Student: The target is the head tail connector: MEVSKVSDITADSVSEYLRLDEVSEEEKNTLTMLISVATSFIKSYTGLDDDGVDKYHEFVIVVLILCQDMWDNRTMYVDSKDLNNTVQSILAMHSINLL
The starting minibinder is: SRLERVAKISREALKEFEGVEVYMIDDPENPLVVILARQGGNLYLIVIDVNRASQFMLEVKELEDVKRRYKDNPNKDKIVEIVEKALAAQ

Folding the sequences together gives this model.
Amino acid sequence: MEVSKVSDITADSVSEYLRLDEVSEEEKNTLTMLISVATSFIKSYTGLDDDGVDKYHEFVIVVLILCQDMWDNRTMYVDSKDLNNTVQSILAMHSINLL
Amino acid sequence: SRLERVAKISREALKEFEGVEVYMIDDPENPLVVILARQGGNLYLIVIDVNRASQFMLEVKELEDVKRRYKDNPNKDKIVEIVEKALAAQ
């Protein structure tokens, strides 16, 4: 099911994006928390409130990408790196402080 | 400050989750927001690099995981201390 705004994203949305087969209840709780972390990052970066974030459907893919970054790199691996260029472009486009 | 803003918004976003703590490392050259979250018997460490606008997560099974992950971070010792205290408080 397509999701059109950030507030409609669920753990099922994230698990589908990550192509996870069977997701335990505990994993769903973790993914739900990651949605909150990603949403708070968008708000911090853009200066928008929750309604402002919901106004732009392209923030949905930003949340999904950020959740993917956190989930896929949760091992003890050396992290990377720079923010995804698509994410940066979307955040910059809708920020109230574009300095 | 931007560091305080990130920490405040993170706390507000995560207030409904039990077992979540948000810390600041107030280093002018490397400001970090550190989130510890206990989810389903796992301890997760999320570090937000304010200057780089990045966020990454680590599943922590033991303190050495953190030391290894952040061995090259200028604030490694502070990150390790935060996690060490959380592990001791179990």

Tutor: Every structure and outcome here is a computed prediction, with no lab measurement behind it.

Student: What's the likely effect of changing the binder's Val6 to Phe and Phe17 to Arg?

Tutor: Likely a gain in binding, so this becomes the baseline. In the first helix, Val6 meets only the target's Ser44, while Phe also reaches Phe41 and Tyr45, plausibly good aromatic partners. In a loop, Arg17 keeps target Met33 and trades Thr32 for hydrogen bonds to Asn29. This round can't divide the credit.

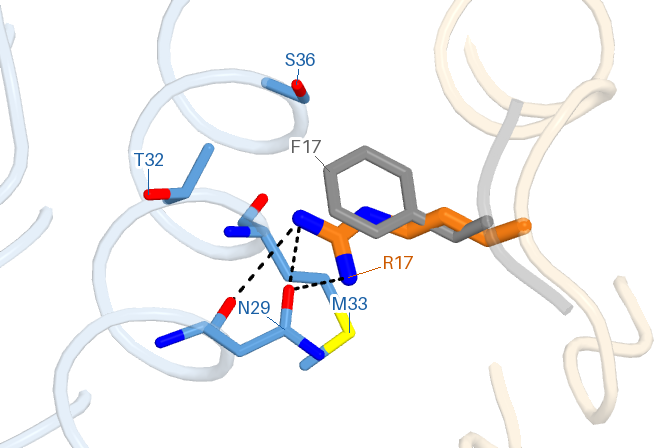
Phe17 to Arg by target Asn29, Thr32 and Met33, with the old side chain gray, the new orange and target residues blue. Each close-up shows one of several predicted models, with close polar atoms joined by dashes; the description keeps to bonds found in a majority of the models.

Student: Is Arg68 to Lys better, worse or a tie?

Tutor: A predicted tie, so Arg stays. In the second helix, Lys still lies against target Tyr77 but loses the hydrogen bond to it, which seems dispensable.

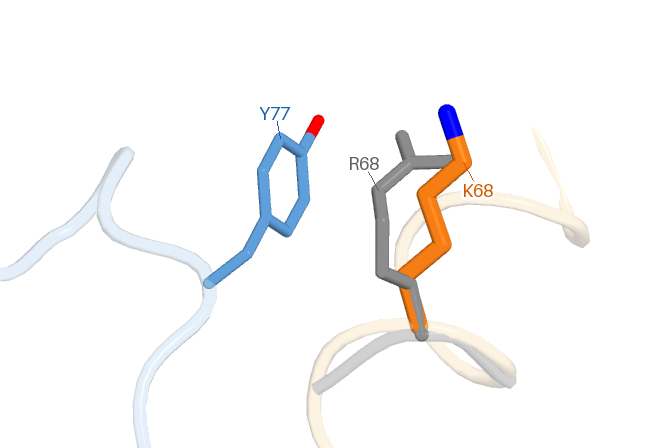
Arg68 to Lys beside target Tyr77.

Student: Say we combine Arg17 to Phe with Arg68 to Lys. Gain, loss or no real change?

Tutor: No real change is expected. Phe17 gives up the bonds to target Asn29 and rests on Thr32, Met33 and Ser36, perhaps a fair exchange. Lys68 only grazes target Tyr77.

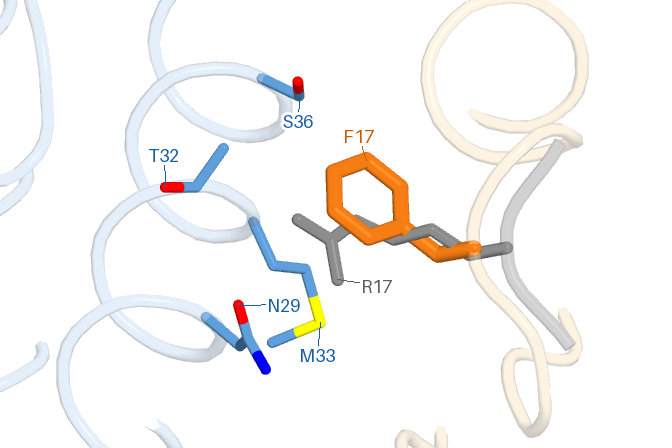
Arg17 to Phe near target Asn29, Thr32, Met33 and Ser36.

Student: What would Arg17 to Phe with Met57 to Phe do?

Tutor: Likely weaken binding. Phe17 sits as it did last round. Met57, on the fourth strand, nestles among target Leu34, Met70, Trp71 and Arg74; Phe gains Thr30 but loses Trp71. A rigid ring may fit there less well than flexible Met.

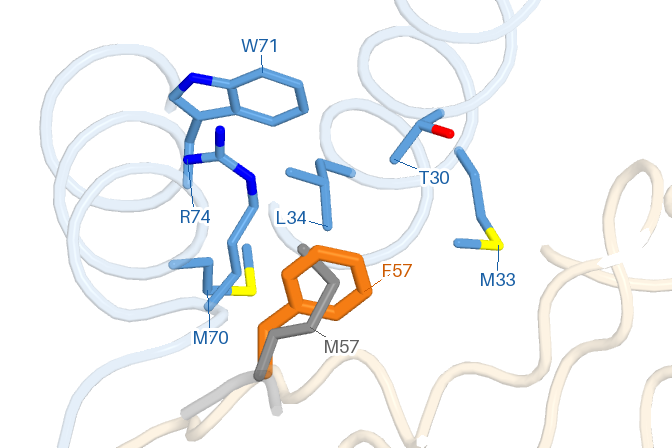
Met57 to Phe among target Leu34, Met70, Trp71 and Arg74.

Student: How would you tag Gln55 to Trp?

Tutor: Far worse, by prediction. On that same strand, Gln55 touches target Phe41 and Met70, and Trp adds Leu66 and Leu83. But the binder's Phe6, Leu14 and Tyr44 lose target Tyr45, Val37 and Thr30, respectively, suggesting that the bulky ring unseats the rest of the interface.

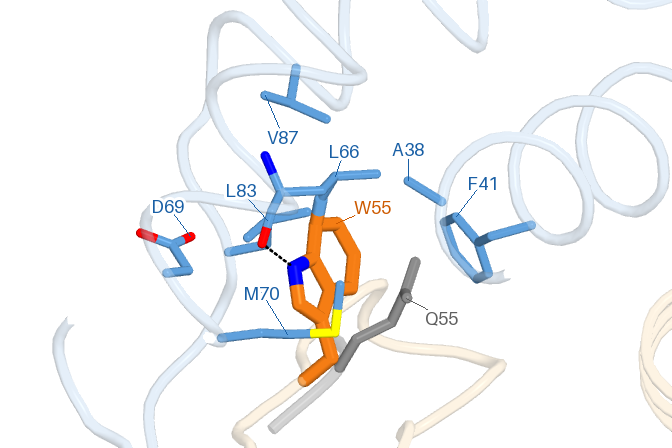
Gln55 to Trp among target Phe41, Leu66, Met70 and Leu83.

Student: Suppose we make Leu14 to Trp and Arg69 to Lys. Gain or loss?

Tutor: A large predicted loss, with no reliable placement of the binder. In the baseline, Leu14 in the first helix rests on target Val37, and Arg69 in the second hydrogen-bonds to the backbone of target Asn73 and Met76. Trp may be too big, but the two effects can't be separated.

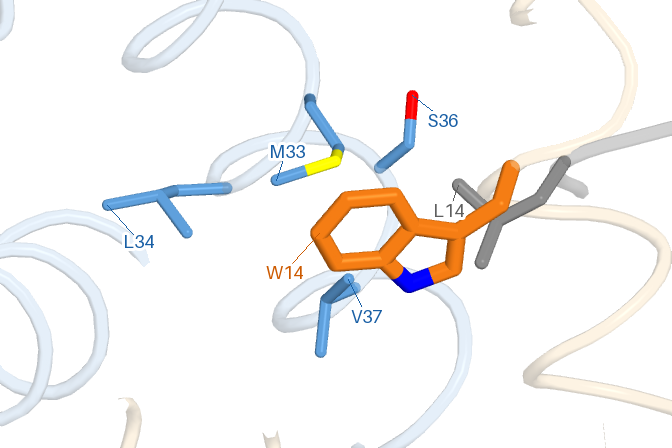
Leu14 to Trp near target Val37, with the variant laid onto the earlier pose.

Student: What's the likely effect of Arg2 to His with Leu14 to Lys?

Tutor: Likely a large loss, and the binder docks differently. Arg2, early in the first helix, brushes target Tyr45, whereas His meets Ala92. Lys14 finds no stable partner. Putting a charge where Leu covers the target's hydrophobic Val37 is a plausible cause.

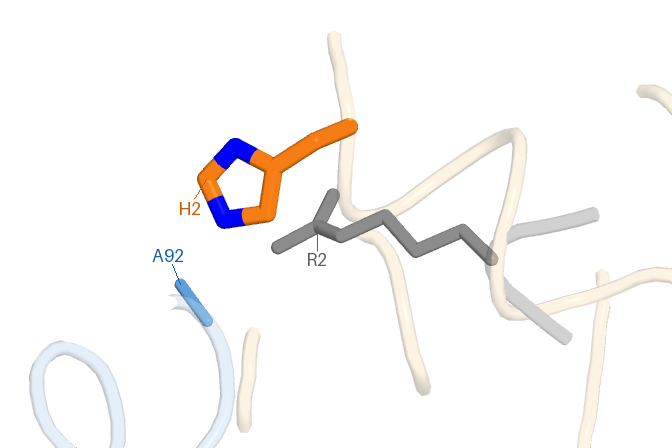
Arg2 to His by target Ala92, with the old binder laid onto the new pose.

Student: Better, worse or tie for Arg5 to Asn?

Tutor: A computed tie. Arg5, in the first helix, hydrogen-bonds to the backbone of target Ser44. The shorter Asn hardly reaches that residue, so the bond appears to add little.

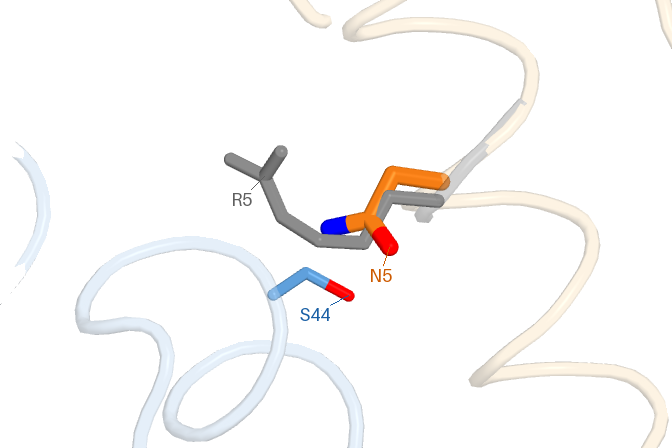
Arg5 to Asn beside target Ser44.

Student: Say we introduce Ile35 to Met and Arg52 to Asp. Which way does binding go?

Tutor: Down, as modelled. On the second strand, Met35 retains little of Ile's contact with target Val37. In a loop, Asp52 loses Arg's salt bridge to target Asp82 and may be repelled by the like charge. Either could be responsible.

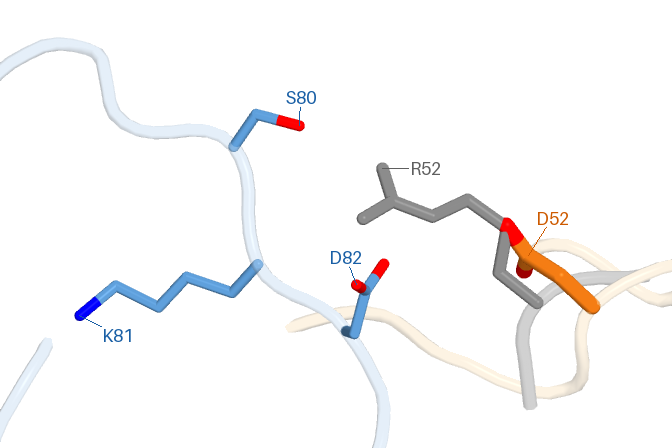
Arg52 to Asp near target Lys81 and Asp82.

Student: What should we expect from Arg17 to Lys with Ile48 to Val?

Tutor: Likely a loss in binding. Lys17 touches target Thr32 and Met33 without bonding to Asn29, but Phe17 drops those bonds too in a variant that ties. On the third strand, the smaller Val48 still meets target Phe41. The binder's Phe6 and Leu14 lose target Tyr45 and Val37, so looser packing may be the cost.

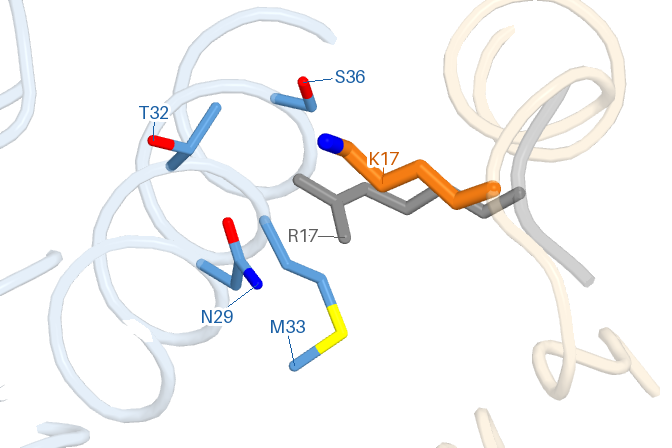
Arg17 to Lys near target Asn29, Thr32 and Met33.

Student: How does Ile9 to Val with Met57 to Pro rate?

Tutor: Far worse in the prediction. In the first helix, Val9 keeps target Ser40 and Lys43 but loses Ser44. Of Met57's target partners, Pro keeps only Met70. Proline also lacks a backbone NH and can distort a strand, making it the likelier culprit, though it isn't isolated.

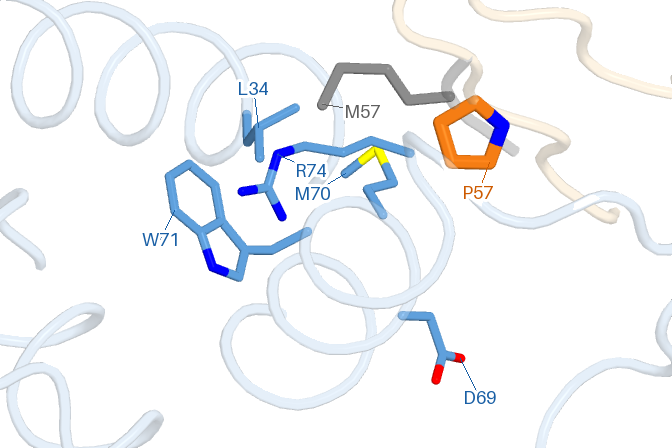
Met57 to Pro among target Leu34, Met70, Trp71 and Arg74.

Student: Suppose we make Arg17 to Phe alone. Gain, loss or neither?

Tutor: Neither is predicted, so Arg stays. Packing on target Thr32, Met33 and Ser36 again seems to replace the bonds to Asn29. This points to Phe6 for the first round's gain, and to Phe57 for the fourth round's loss.

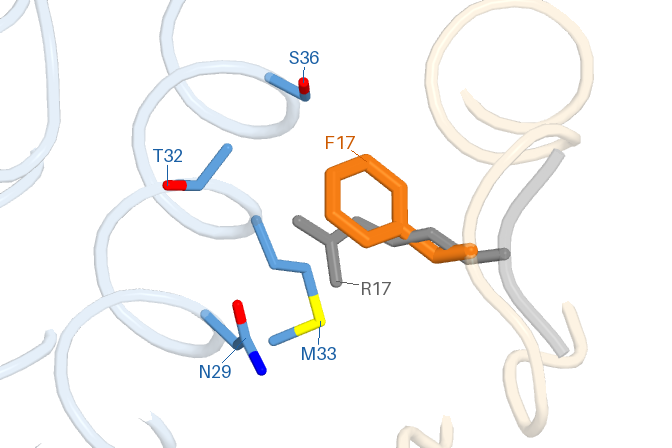
Arg17 to Phe by target Asn29, Thr32, Met33 and Ser36.

Student: What's the likely effect of Gln55 to Ile?

Tutor: Likely a gain, and Ile55 joins the baseline. It keeps target Met70 but loses Phe41, and the binder's Arg69 loses its bonds to the target backbone, so contacts alone don't explain it. Perhaps a compact, strand-favoring hydrophobic residue suits this greasy spot better than polar Gln or bulky Trp.

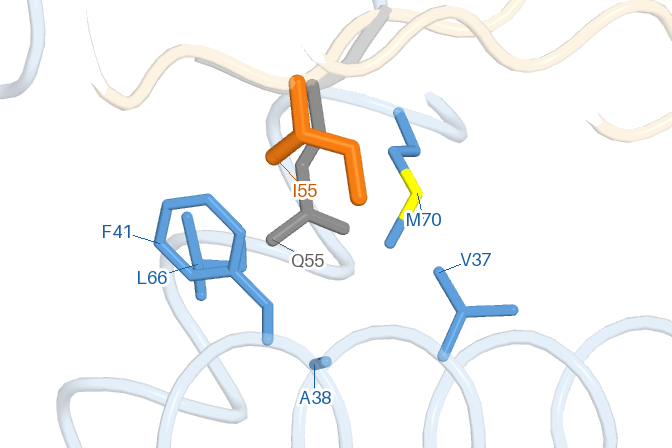
Gln55 to Ile near target Phe41, Leu66 and Met70.

Student: Against that baseline, how would you tag Ala37 to Gly?

Tutor: A predicted tie, so Ala stays. Without the methyl group, this second-strand position nearly loses target Met33. The binder's Tyr44 picks up that contact, possibly compensating.

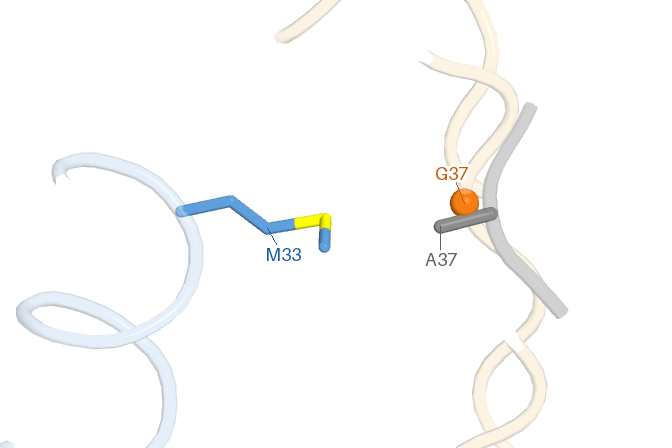
Ala37 to Gly beside target Met33.

Student: Say we engineer in Arg52 to His and Leu58 to Glu. What happens?

Tutor: A loss in binding is expected. His52 forfeits the salt bridge to target Asp82 and merely brushes Lys81. On the fourth strand, Leu58 lightly touches target Arg74 and Met76, and Glu skims Asn73 and Arg74. The binder's Met57 also loses target Trp71. Both variants that replace Arg52 fare worse, suggesting the bridge matters, though each carries another substitution.

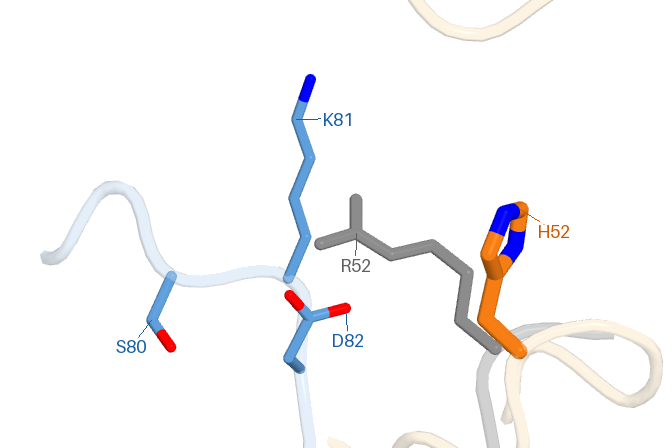
Arg52 to His near target Lys81 and Asp82.

Student: What would Ile46 to Trp with Leu58 to Trp do?

Tutor: Likely weaken binding sharply. On the third strand, Ile46 sits on target Val37, and Trp spreads onto Met33 and Met70 too. Trp58 only skims target Asn73, Arg74 and Tyr77. The binder's Phe6, Tyr44 and Ile48 lose target Tyr45, Thr30 and Phe41, as if bulk were wedging the surfaces apart.

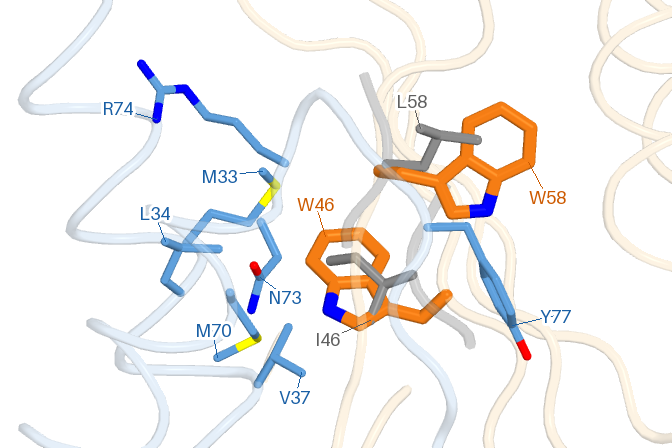
Ile46 to Trp and Leu58 to Trp near target Met33, Val37, Met70 and Arg74.

Student: Better, worse or tie for Ser10 to Gln with Leu58 to Trp?

Tutor: A computed tie, so neither is kept. In the first helix, Ser10 scarcely meets target Ser40, while Gln lies against Ser40 and Val37 and hydrogen-bonds to the latter's backbone. Trp58 now rests on target Met76 and Val78. Its tolerance here casts suspicion on Trp46 in the previous round.

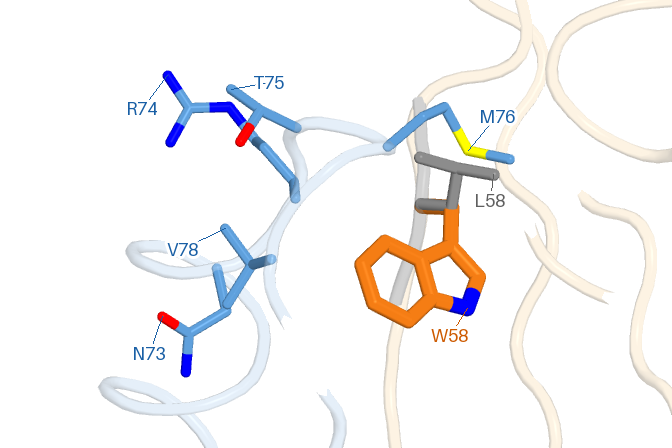
Leu58 to Trp beside target Met76 and Val78.

Student: Which design comes out best?

Tutor: The one carrying Val6 to Phe, Phe17 to Arg and Gln55 to Ile, predicted to bind far better than the start: SRLERFAKISREALKEREGVEVYMIDDPENPLVVILARQGGNLYLIVIDVNRASIFMLEVKELEDVKRRYKDNPNKDKIVEIVEKALAAQ

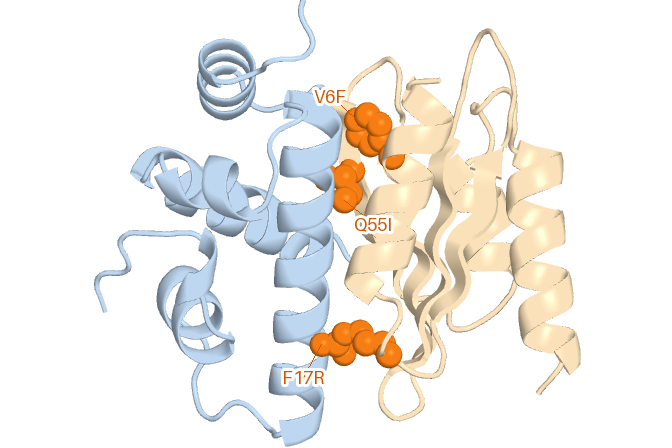
The final complex, with the target pale blue, the binder pale orange and side chains that differ from the start as orange spheres.

Student: So what does this target want from a binder?

Tutor: The predictions favor well-fitted hydrophobic side chains against its helices: an aromatic at binder position 6 for target Phe41 and Tyr45, compact Ile55 on target Met70, and flexible Met57 between target Leu34, Met70, Trp71 and Arg74. Paired substitutions suggest, less firmly, keeping Leu14, Ile35 and Ile46 on target Val37, Ile48 on target Phe41, and Arg52 opposite target Asp82. Binder position 17 accepts Arg or Phe, and positions 5, 37 and 68 tolerate the smaller residues tried.

They disfavor Trp at 55 and probably Trp at 14 or 46, Lys at 14, and Phe or Pro at 57. Extra contacts from one large side chain can come at the expense of the fit around it.